# A minibinder against a Psychrobacter thioredoxin family protein

The starting design is a helical minibinder of 91 residues that lays its fourth helix across a thioredoxin family protein from Psychrobacter.

Target sequence: MHDDNIEVLRARVIAANPSLNTAENNNQWWLLGTSGCHLCDIAEQILTQFQAVQPISYQNVDIADFDEALMMEFATAIPVILTPSKRLNYPFSVMDLQQLLA

Starting design: MSKEIEEIKGIFMKLIDSVAKEWVKSEEEYNEVYREAIKFFESFDDEFWERLYEMYKKDPDQVKEFINVLVQRAAKKIERKKEKEKRKKKQ

Backbone model:
């Protein structure tokens, strides 16, 4: 019901980065960030810890490639995890990642 | 004009400069990237600057990551422009 906002956001991200438009990528988690982002590196470490216990896959998405309006949707909140149905802004823990699976 | 807004603008300028020097290899490219990033900075109104100041007090690293995005976006724009010019000359 309120997941409509996330579906719209994911469609906008695919429009900005068409290589994400595959069946596998549409079901993946996306880590939205940019190169040289220290907090994004920390987020990847947390995701690596989580992957040891849950078989999730994720892909890095660089928001510097987005148009201005879409970039500003995320730019003050990166790193951001965007699943097919949920959004989670940093900071987050392995337990917060577990809740994204529910 | 509040003191907090002038303070955060000064911090922003220093961070843009620092991040731009990290990403570019020449003074010419640095100047182009810096100018492109500054255009975006100058479009912010006072309300947004106050938000950035509050963000900076709570989590300065998130403000730095925002600046990283602005600088990298500017650098990508300059790189794409230069690649287009190369292709025109080769065509």
């Amino acid at each position: 019901m309120h997941d409509d906002n996330i579906e719209v956001l994911r469609a906008r991200v695919i429009a900005a980065n068409p290589s994400l438009n595959t069946a596998e990528n549409n079901n993946q988690w996306w880590l939205l960030g940019t190169s040289g982002c220290h907090l994004c590196d920390i987020a990847e470490q947390i995701l690596t810890q989580f992957q040891a216990v849950q078989p999730i896959s994720y892909q890095n998405v660089d928001i510097a490639d987005f148009d201005e309006a879409l970039m500003m949707e995320f730019a003050t909140a990166i790193p951001v995890i965007l699943t097919p149905s949920k959004r989670l802004n940093y900071p987050f823990s392995v337990m917060d990642l577990q809740q994204l699976l529910a | 004009m509040s003191k907090e807004i002038e303070e955060i603008k000064g911090i922003f300028m220093k961070l843009i400069d620092s991040v731009a020097k990290e990403w570019v290899k020449s003074e010419e490219e640095y100047n182009e990237v810096y100018r492109e990033a500054i255009k975006f900075f100058e479009s912010f109104d006072d309300e947004f600057w106050e938000r950035l100041y509050e963000m900076y007090k709570k989590d300065p690293d998130q403000v730095k990551e925002f600046i990283n995005v602005l600088v990298q976006r500017a650098a990508k724009k300059i790189e794409r422009k230069k690649e287009k010019e190369k292709r025109k000359k080769k065509q």

Helix 4 runs past the target's Thr34 to Leu39 segment, over a largely nonpolar patch around target Met71, Met72 and Ala75, and on to the acidic target residues Asp62 and Asp65. From the binder's other helices, Trp23, Phe40, Phe48 and Met55 also reach the surface.

All structures and outcomes here are computed predictions, with no affinity measurements behind them. Each trial makes one or more swaps in the binder and is compared with the parent sequence, the best design up to that point.

## Lysine in place of Arg51

What comes of exchanging one positive side chain for another on helix 3?

Predicted affinity is about the same, and the swap is not kept. Arg51 only grazes target Thr76, and lysine makes no lasting contact. Binder Gln72 loses its hydrogen bond to the target Ser35 backbone at no evident cost.

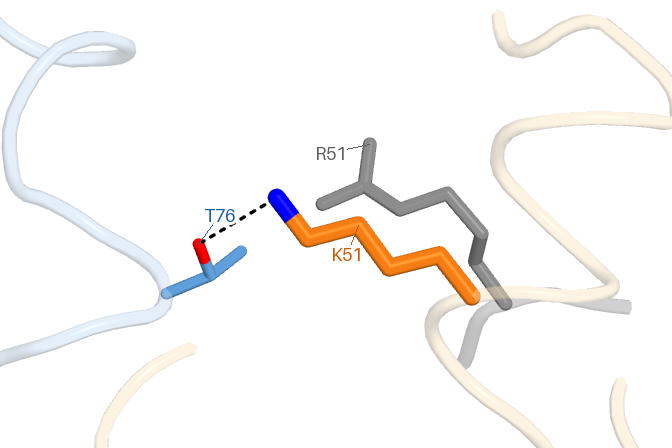
Lysine in place of Arg51 near target Thr76, with the old side chain gray, the new one orange and the target blue. The close-ups each come from a single predicted structure, whose polar contacts are dashed; the text counts only contacts that most of the models share.

## Tyrosine in place of Phe48, leucine in place of Phe66

How does the binder fare with a hydroxyl added on helix 3 and a ring removed from helix 4?

It comes out far behind in the prediction, and both swaps are dropped. Tyrosine still rests against target Met72. Binder Phe66 covers target Met72, Ala75 and Thr76, whereas leucine reaches only Ala75. That loss is a plausible cause, though this trial cannot separate the swaps.

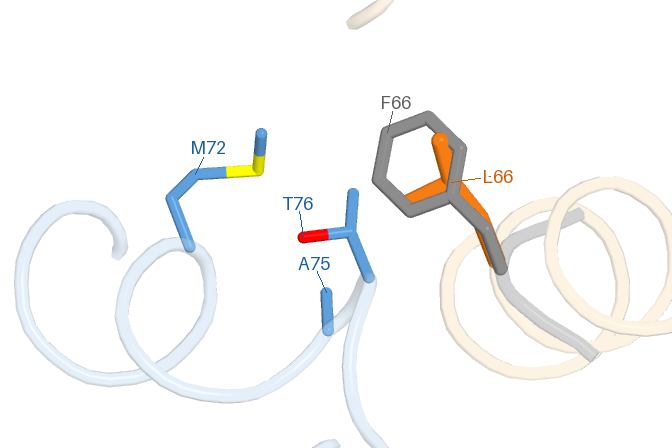
Leucine in place of binder Phe66, with target Met72, Ala75 and Thr76.

## Aspartate in place of Asn68

What happens when this helix 4 amide becomes an acid?

Predicted affinity falls sharply, so asparagine stays. Asn68 hydrogen-bonds to the backbone of target Gly36, while the variant cannot be placed reliably on the target. Aspartate has a similar shape but carries a charge and lacks a side-chain hydrogen donor, either of which may suit that backbone poorly.

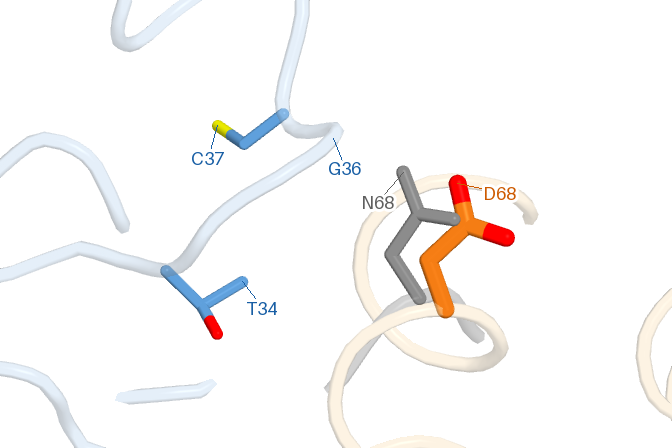
Aspartate in place of Asn68, with target Thr34, Gly36 and Cys37.

## Leucine in place of Phe66

What does this helix 4 leucine do on its own?

It is predicted to weaken binding greatly and is discarded. No dependable bound arrangement emerges. This swap alone is enough for a loss like that of the earlier pair, probably because leucine cannot span target Met72, Ala75 and Thr76 as the broad ring does.

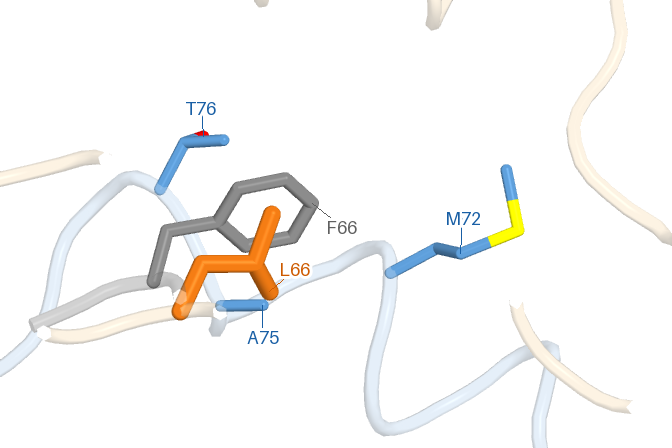
Leucine in place of binder Phe66, beside target Met72, Ala75 and Thr76.

## Lysine in place of Arg73

Does the choice of positive side chain matter at this point on helix 4?

Predicted affinity rises, and the variant becomes the parent sequence. Arginine lies against target Glu68 and Met71 and hydrogen-bonds to the backbone of target Phe66. Lysine leaves Glu68 but keeps the rest, and it also touches target Ala64 and bonds to its backbone. Its compact ammonium group may fit better among these backbone oxygens.

Elsewhere, binder Lys77 gains a salt bridge to target Glu68, binder Val69 reaches target Ala75, and binder Phe44 takes over from Phe40 against target Met72.

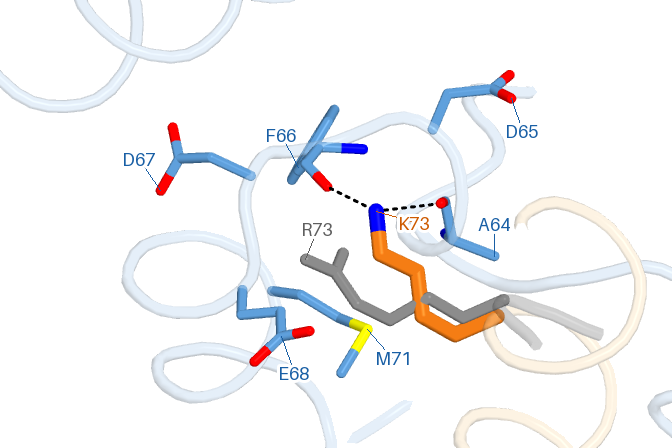
Lysine in place of Arg73, with target Ala64, Phe66, Glu68 and Met71.

## Tyrosine in place of Phe48

What is the effect of the helix 3 hydroxyl by itself?

The prediction is essentially level, and phenylalanine stays. Tyrosine holds on to target Met72 but loses target Thr76, and binder Gln62 gives up a hydrogen bond to the target Ala77 backbone. Either ring seems to serve, which further implicates leucine in the earlier pair.

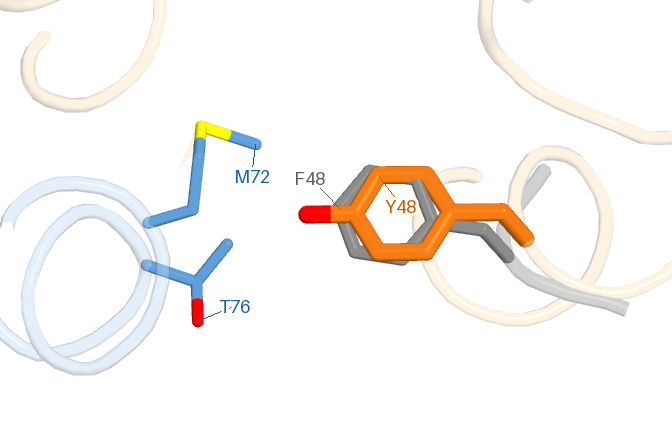
Tyrosine in place of Phe48, with target Met72 and Thr76.

## Leucine in place of Lys73

How does a purely nonpolar side chain perform at this helix 4 position?

Predicted affinity is much lower, so lysine remains. Leucine still touches target Ala64 and Met71, but its side chain cannot bond to the backbone of target Ala64 and Phe66. The binder shifts, gaining contacts with target Thr34, Gly36 and Met72 while losing others with Leu39, Ala77 and Ile78. Lysine's polar tip appears to help hold the helix in register.

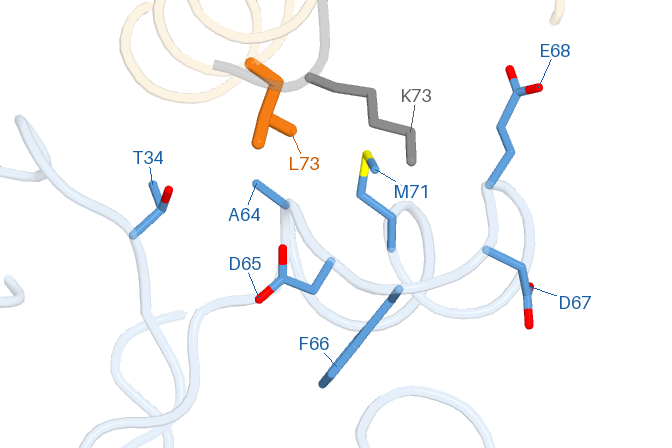
Leucine in place of Lys73, with target Ala64, Phe66 and Met71.

## Leucine in place of Lys64

What about the same swap earlier in helix 4?

Predicted affinity hardly moves, and the parent sequence stands. Neither side chain steadily engages the target, which probably explains the indifference. Binder Gln62 trades its bond to the target Ala77 backbone for contact with target Leu39.

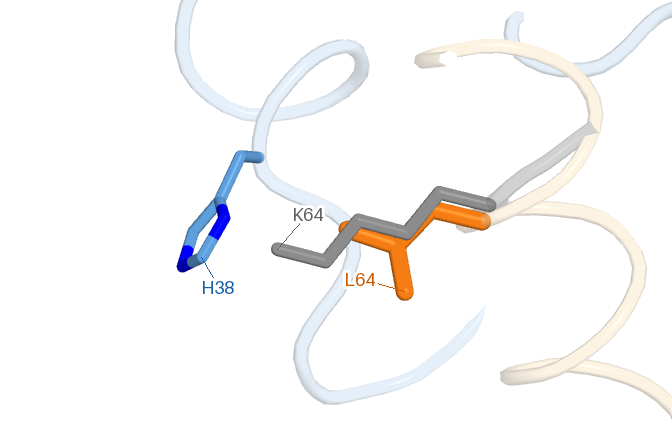
Leucine in place of Lys64, near target His38.

## Valine in place of Ile67, asparagine in place of Gln72

What follows from trimming a carbon from each of these helix 4 residues?

The pair is predicted to strengthen binding, and both swaps enter the parent sequence. Position 67 has no stable target contact before or after. Asparagine keeps glutamine's hydrogen bond to the target Ser35 backbone and replaces its packing against target Thr34 and Ser35 with a hydrogen bond to Thr34.

The gain comes even though binder Phe44 leaves target Met72 and binder Gln62 loses its backbone bonds to target Ala77 and Ile78. The shorter amide is the likelier cause, but neither swap is tested alone.

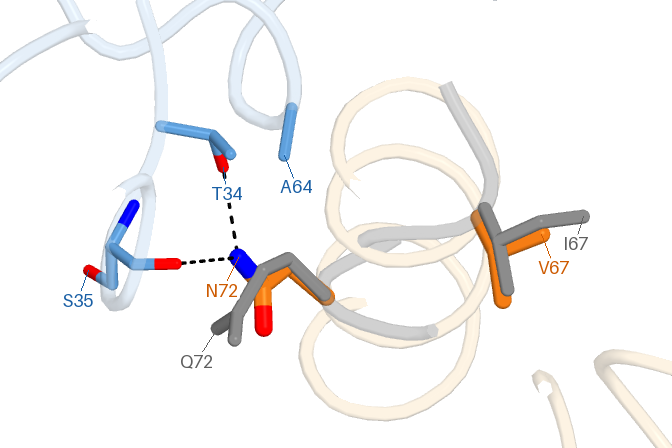
Asparagine in place of Gln72 and valine in place of Ile67, with target Thr34, Ser35 and Ala64.

## Glutamate in place of Asp61, lysine in place of Glu83

How does helix 4 respond to a longer acid near its start and a charge reversal near its end?

The variant ties with the parent sequence in the prediction and is set aside. Glutamate keeps the contact with target Leu39 and adds His38, to no clear benefit. Position 83 stays off the interface.

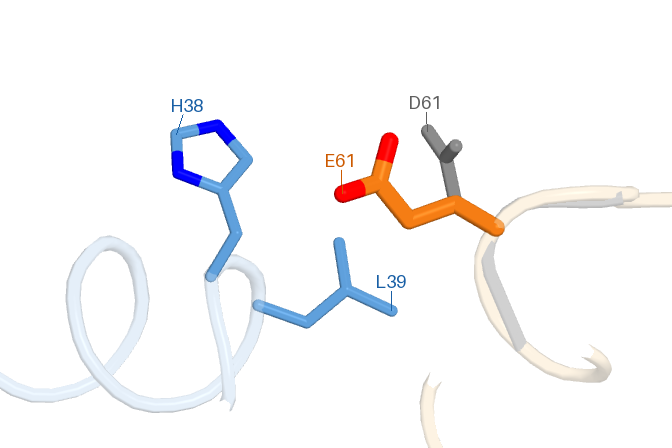
Glutamate in place of Asp61, with target His38 and Leu39.

## Serine in place of Asn68, arginine in place of Lys73

What if helix 4 takes a small hydroxyl side chain and regains its arginine?

The variant is inferior by the score, and neither swap is kept. Serine merely brushes target Thr34 and lacks the bond to target Gly36. Arginine lies against target Ala64, Glu68 and Met71 without lysine's backbone bonds, and the salt bridge from binder Lys77 disappears. Earlier trials suggest that both swaps could contribute, but their shares are unknown.

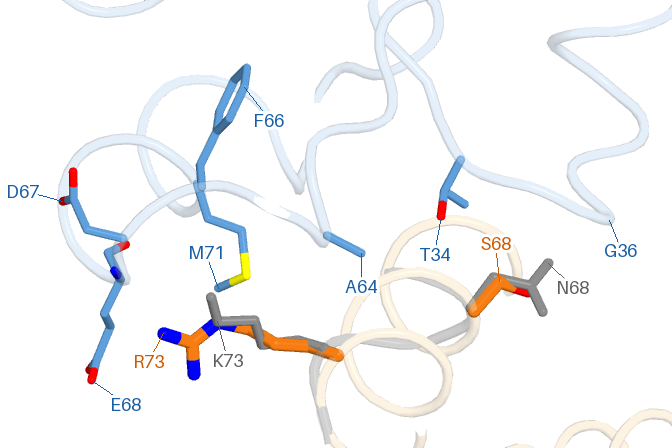
Arginine in place of Lys73 and serine in place of Asn68, with target Thr34, Gly36, Ala64, Phe66, Glu68 and Met71.

## Aspartate in place of Glu65

Does the length of this helix 4 acid matter?

Predicted affinity is about unchanged, and glutamate stays. Both acids hydrogen-bond to the backbone of target His38 and Leu39 and touch target Cys37 and Leu39. Aspartate gives up target Ile78 and leans on His38 instead. Backbone NH groups at the start of a helix welcome a carboxylate, and apparently either length can deliver one.

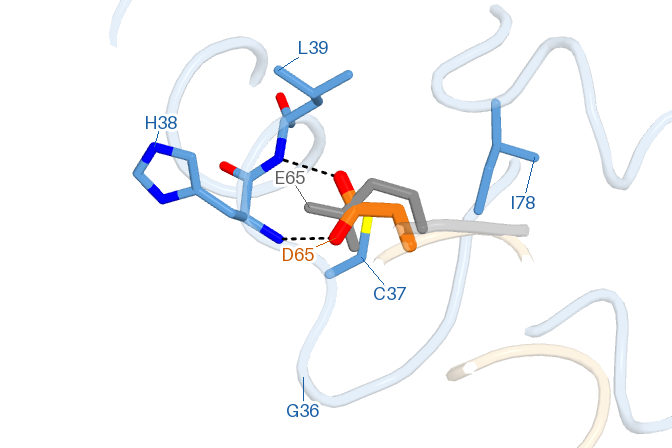
Aspartate in place of Glu65, with target Cys37, His38, Leu39 and Ile78.

## Histidine in place of Glu4, glycine in place of Trp23

What happens when helix 1 gives up an acid and a bulky aromatic?

The prediction shows little difference, and the parent sequence is retained. Position 4 makes no steady contact either way. Glycine loses tryptophan's contact with target Ser35, which suggests that this contact contributes little.

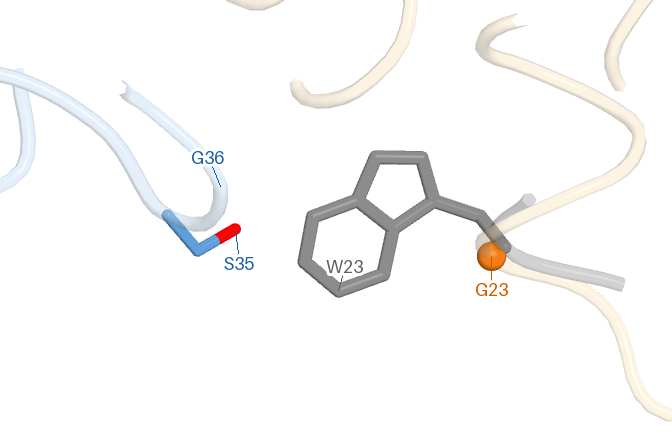
Glycine in place of Trp23, with target Ser35 and Gly36.

## Histidine in place of Val69

How does a polar ring compare with valine on helix 4?

It comes out far behind in the prediction and is rejected. Valine nestles among target Thr34, Ile63, Met71, Ala75 and Ile78. The variant has no trustworthy placement, so its contacts are unknown, but histidine is probably too large and polar for this mostly hydrophobic hollow.

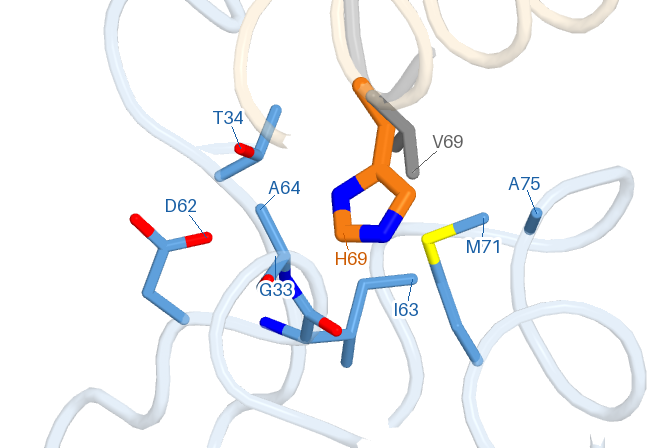
Histidine in place of Val69, laid onto the earlier design's pose, with target Thr34, Ile63, Met71 and Ala75.

## Leucine in place of Met55

What does a branched hydrophobic side chain change on helix 3?

Predicted affinity stays level, and methionine remains. Both residues sit against target Thr76. Binder Phe44 and Gln62 recover their earlier contacts while binder Val69 loses target Ala75, with no clear net effect.

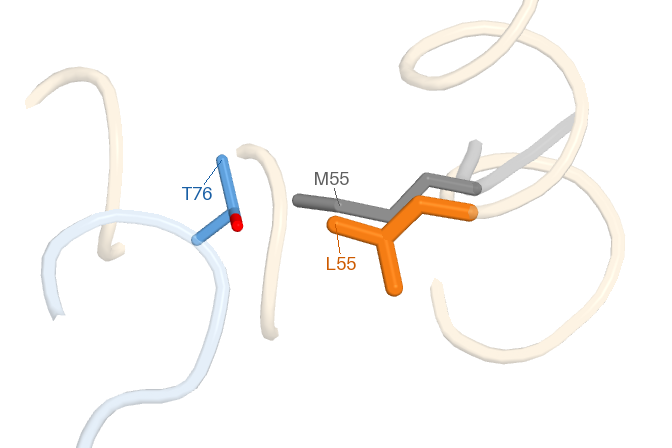
Leucine in place of Met55, with target Thr76.

## Glycine in place of Trp23, glutamate in place of Asp61

How do these swaps on helices 1 and 4 behave together?

They are on a par with the parent sequence by the score and are not adopted. Position 23 again loses target Ser35, and either acid at 61 touches target Leu39. Both positions appear tolerant.

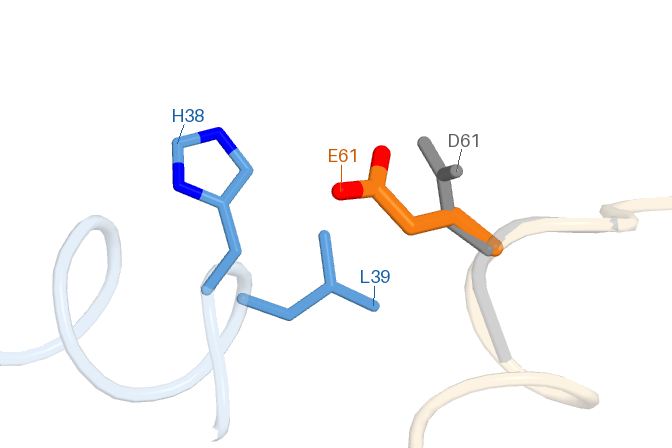
Glutamate in place of Asp61, beside target His38 and Leu39.

## Alanine in place of Glu85

What comes of removing a charge late in helix 4?

Predicted affinity is much the same, so the swap is left out. Alanine generally suits helices, but neither residue has a lasting contact with the target here.

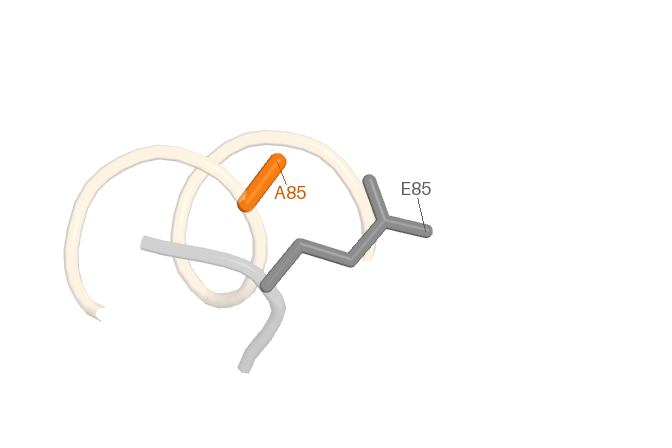
Alanine in place of Glu85, with no target residue close enough to draw.

## Lysine in place of Glu22, glutamate in place of Asp61

What if a charge reversal on helix 1 accompanies the longer acid on helix 4?

The prediction is roughly even, and neither swap is carried forward. Position 22 does not steadily touch the target with either charge, and glutamate meets target Leu39 just as aspartate does.

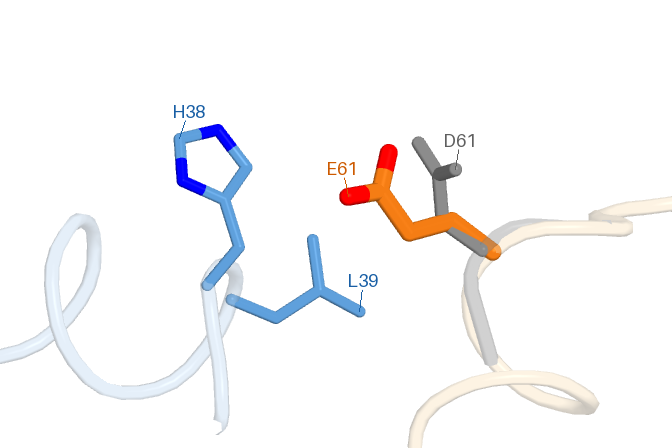
Glutamate in place of Asp61, near target His38 and Leu39.

## The final design and what the target wants

The best design carries lysine in place of Arg73, valine in place of Ile67 and asparagine in place of Gln72. Its predicted affinity is higher than that of the starting design, and its interface is modelled with confidence.

Final design: MSKEIEEIKGIFMKLIDSVAKEWVKSEEEYNEVYREAIKFFESFDDEFWERLYEMYKKDPDQVKEFVNVLVNKAAKKIERKKEKEKRKKKQ

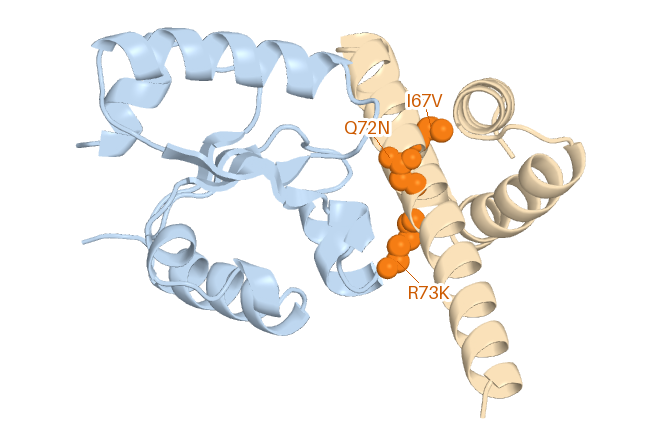
The whole final complex, with the target pale blue, the binder pale orange and the side chains that differ from the start as orange spheres.

The predictions favor a binder whose fourth helix combines fitted nonpolar side chains with hydrogen bonds to the target's backbone. The nonpolar part calls for a broad ring at binder position 66, over target Met72, Ala75 and Thr76, and a compact valine at 69, beside target Ile63, Met71 and Ile78.

For the hydrogen bonds, they favor asparagine at 68 facing target Gly36 and lysine at 73 facing target Ala64 and Phe66. Either acid serves at 65, against target His38 and Leu39. Asparagine at 72, facing target Thr34 and Ser35, is favored at least in company with valine at 67.

The swaps to avoid are leucine at 66 or 73, histidine at 69, aspartate at 68 and possibly serine there, while arginine at 73 is a poorer choice than lysine. Binder positions 23, 48, 55 and 61 tolerate the swaps tried, but those swaps bring no predicted gain.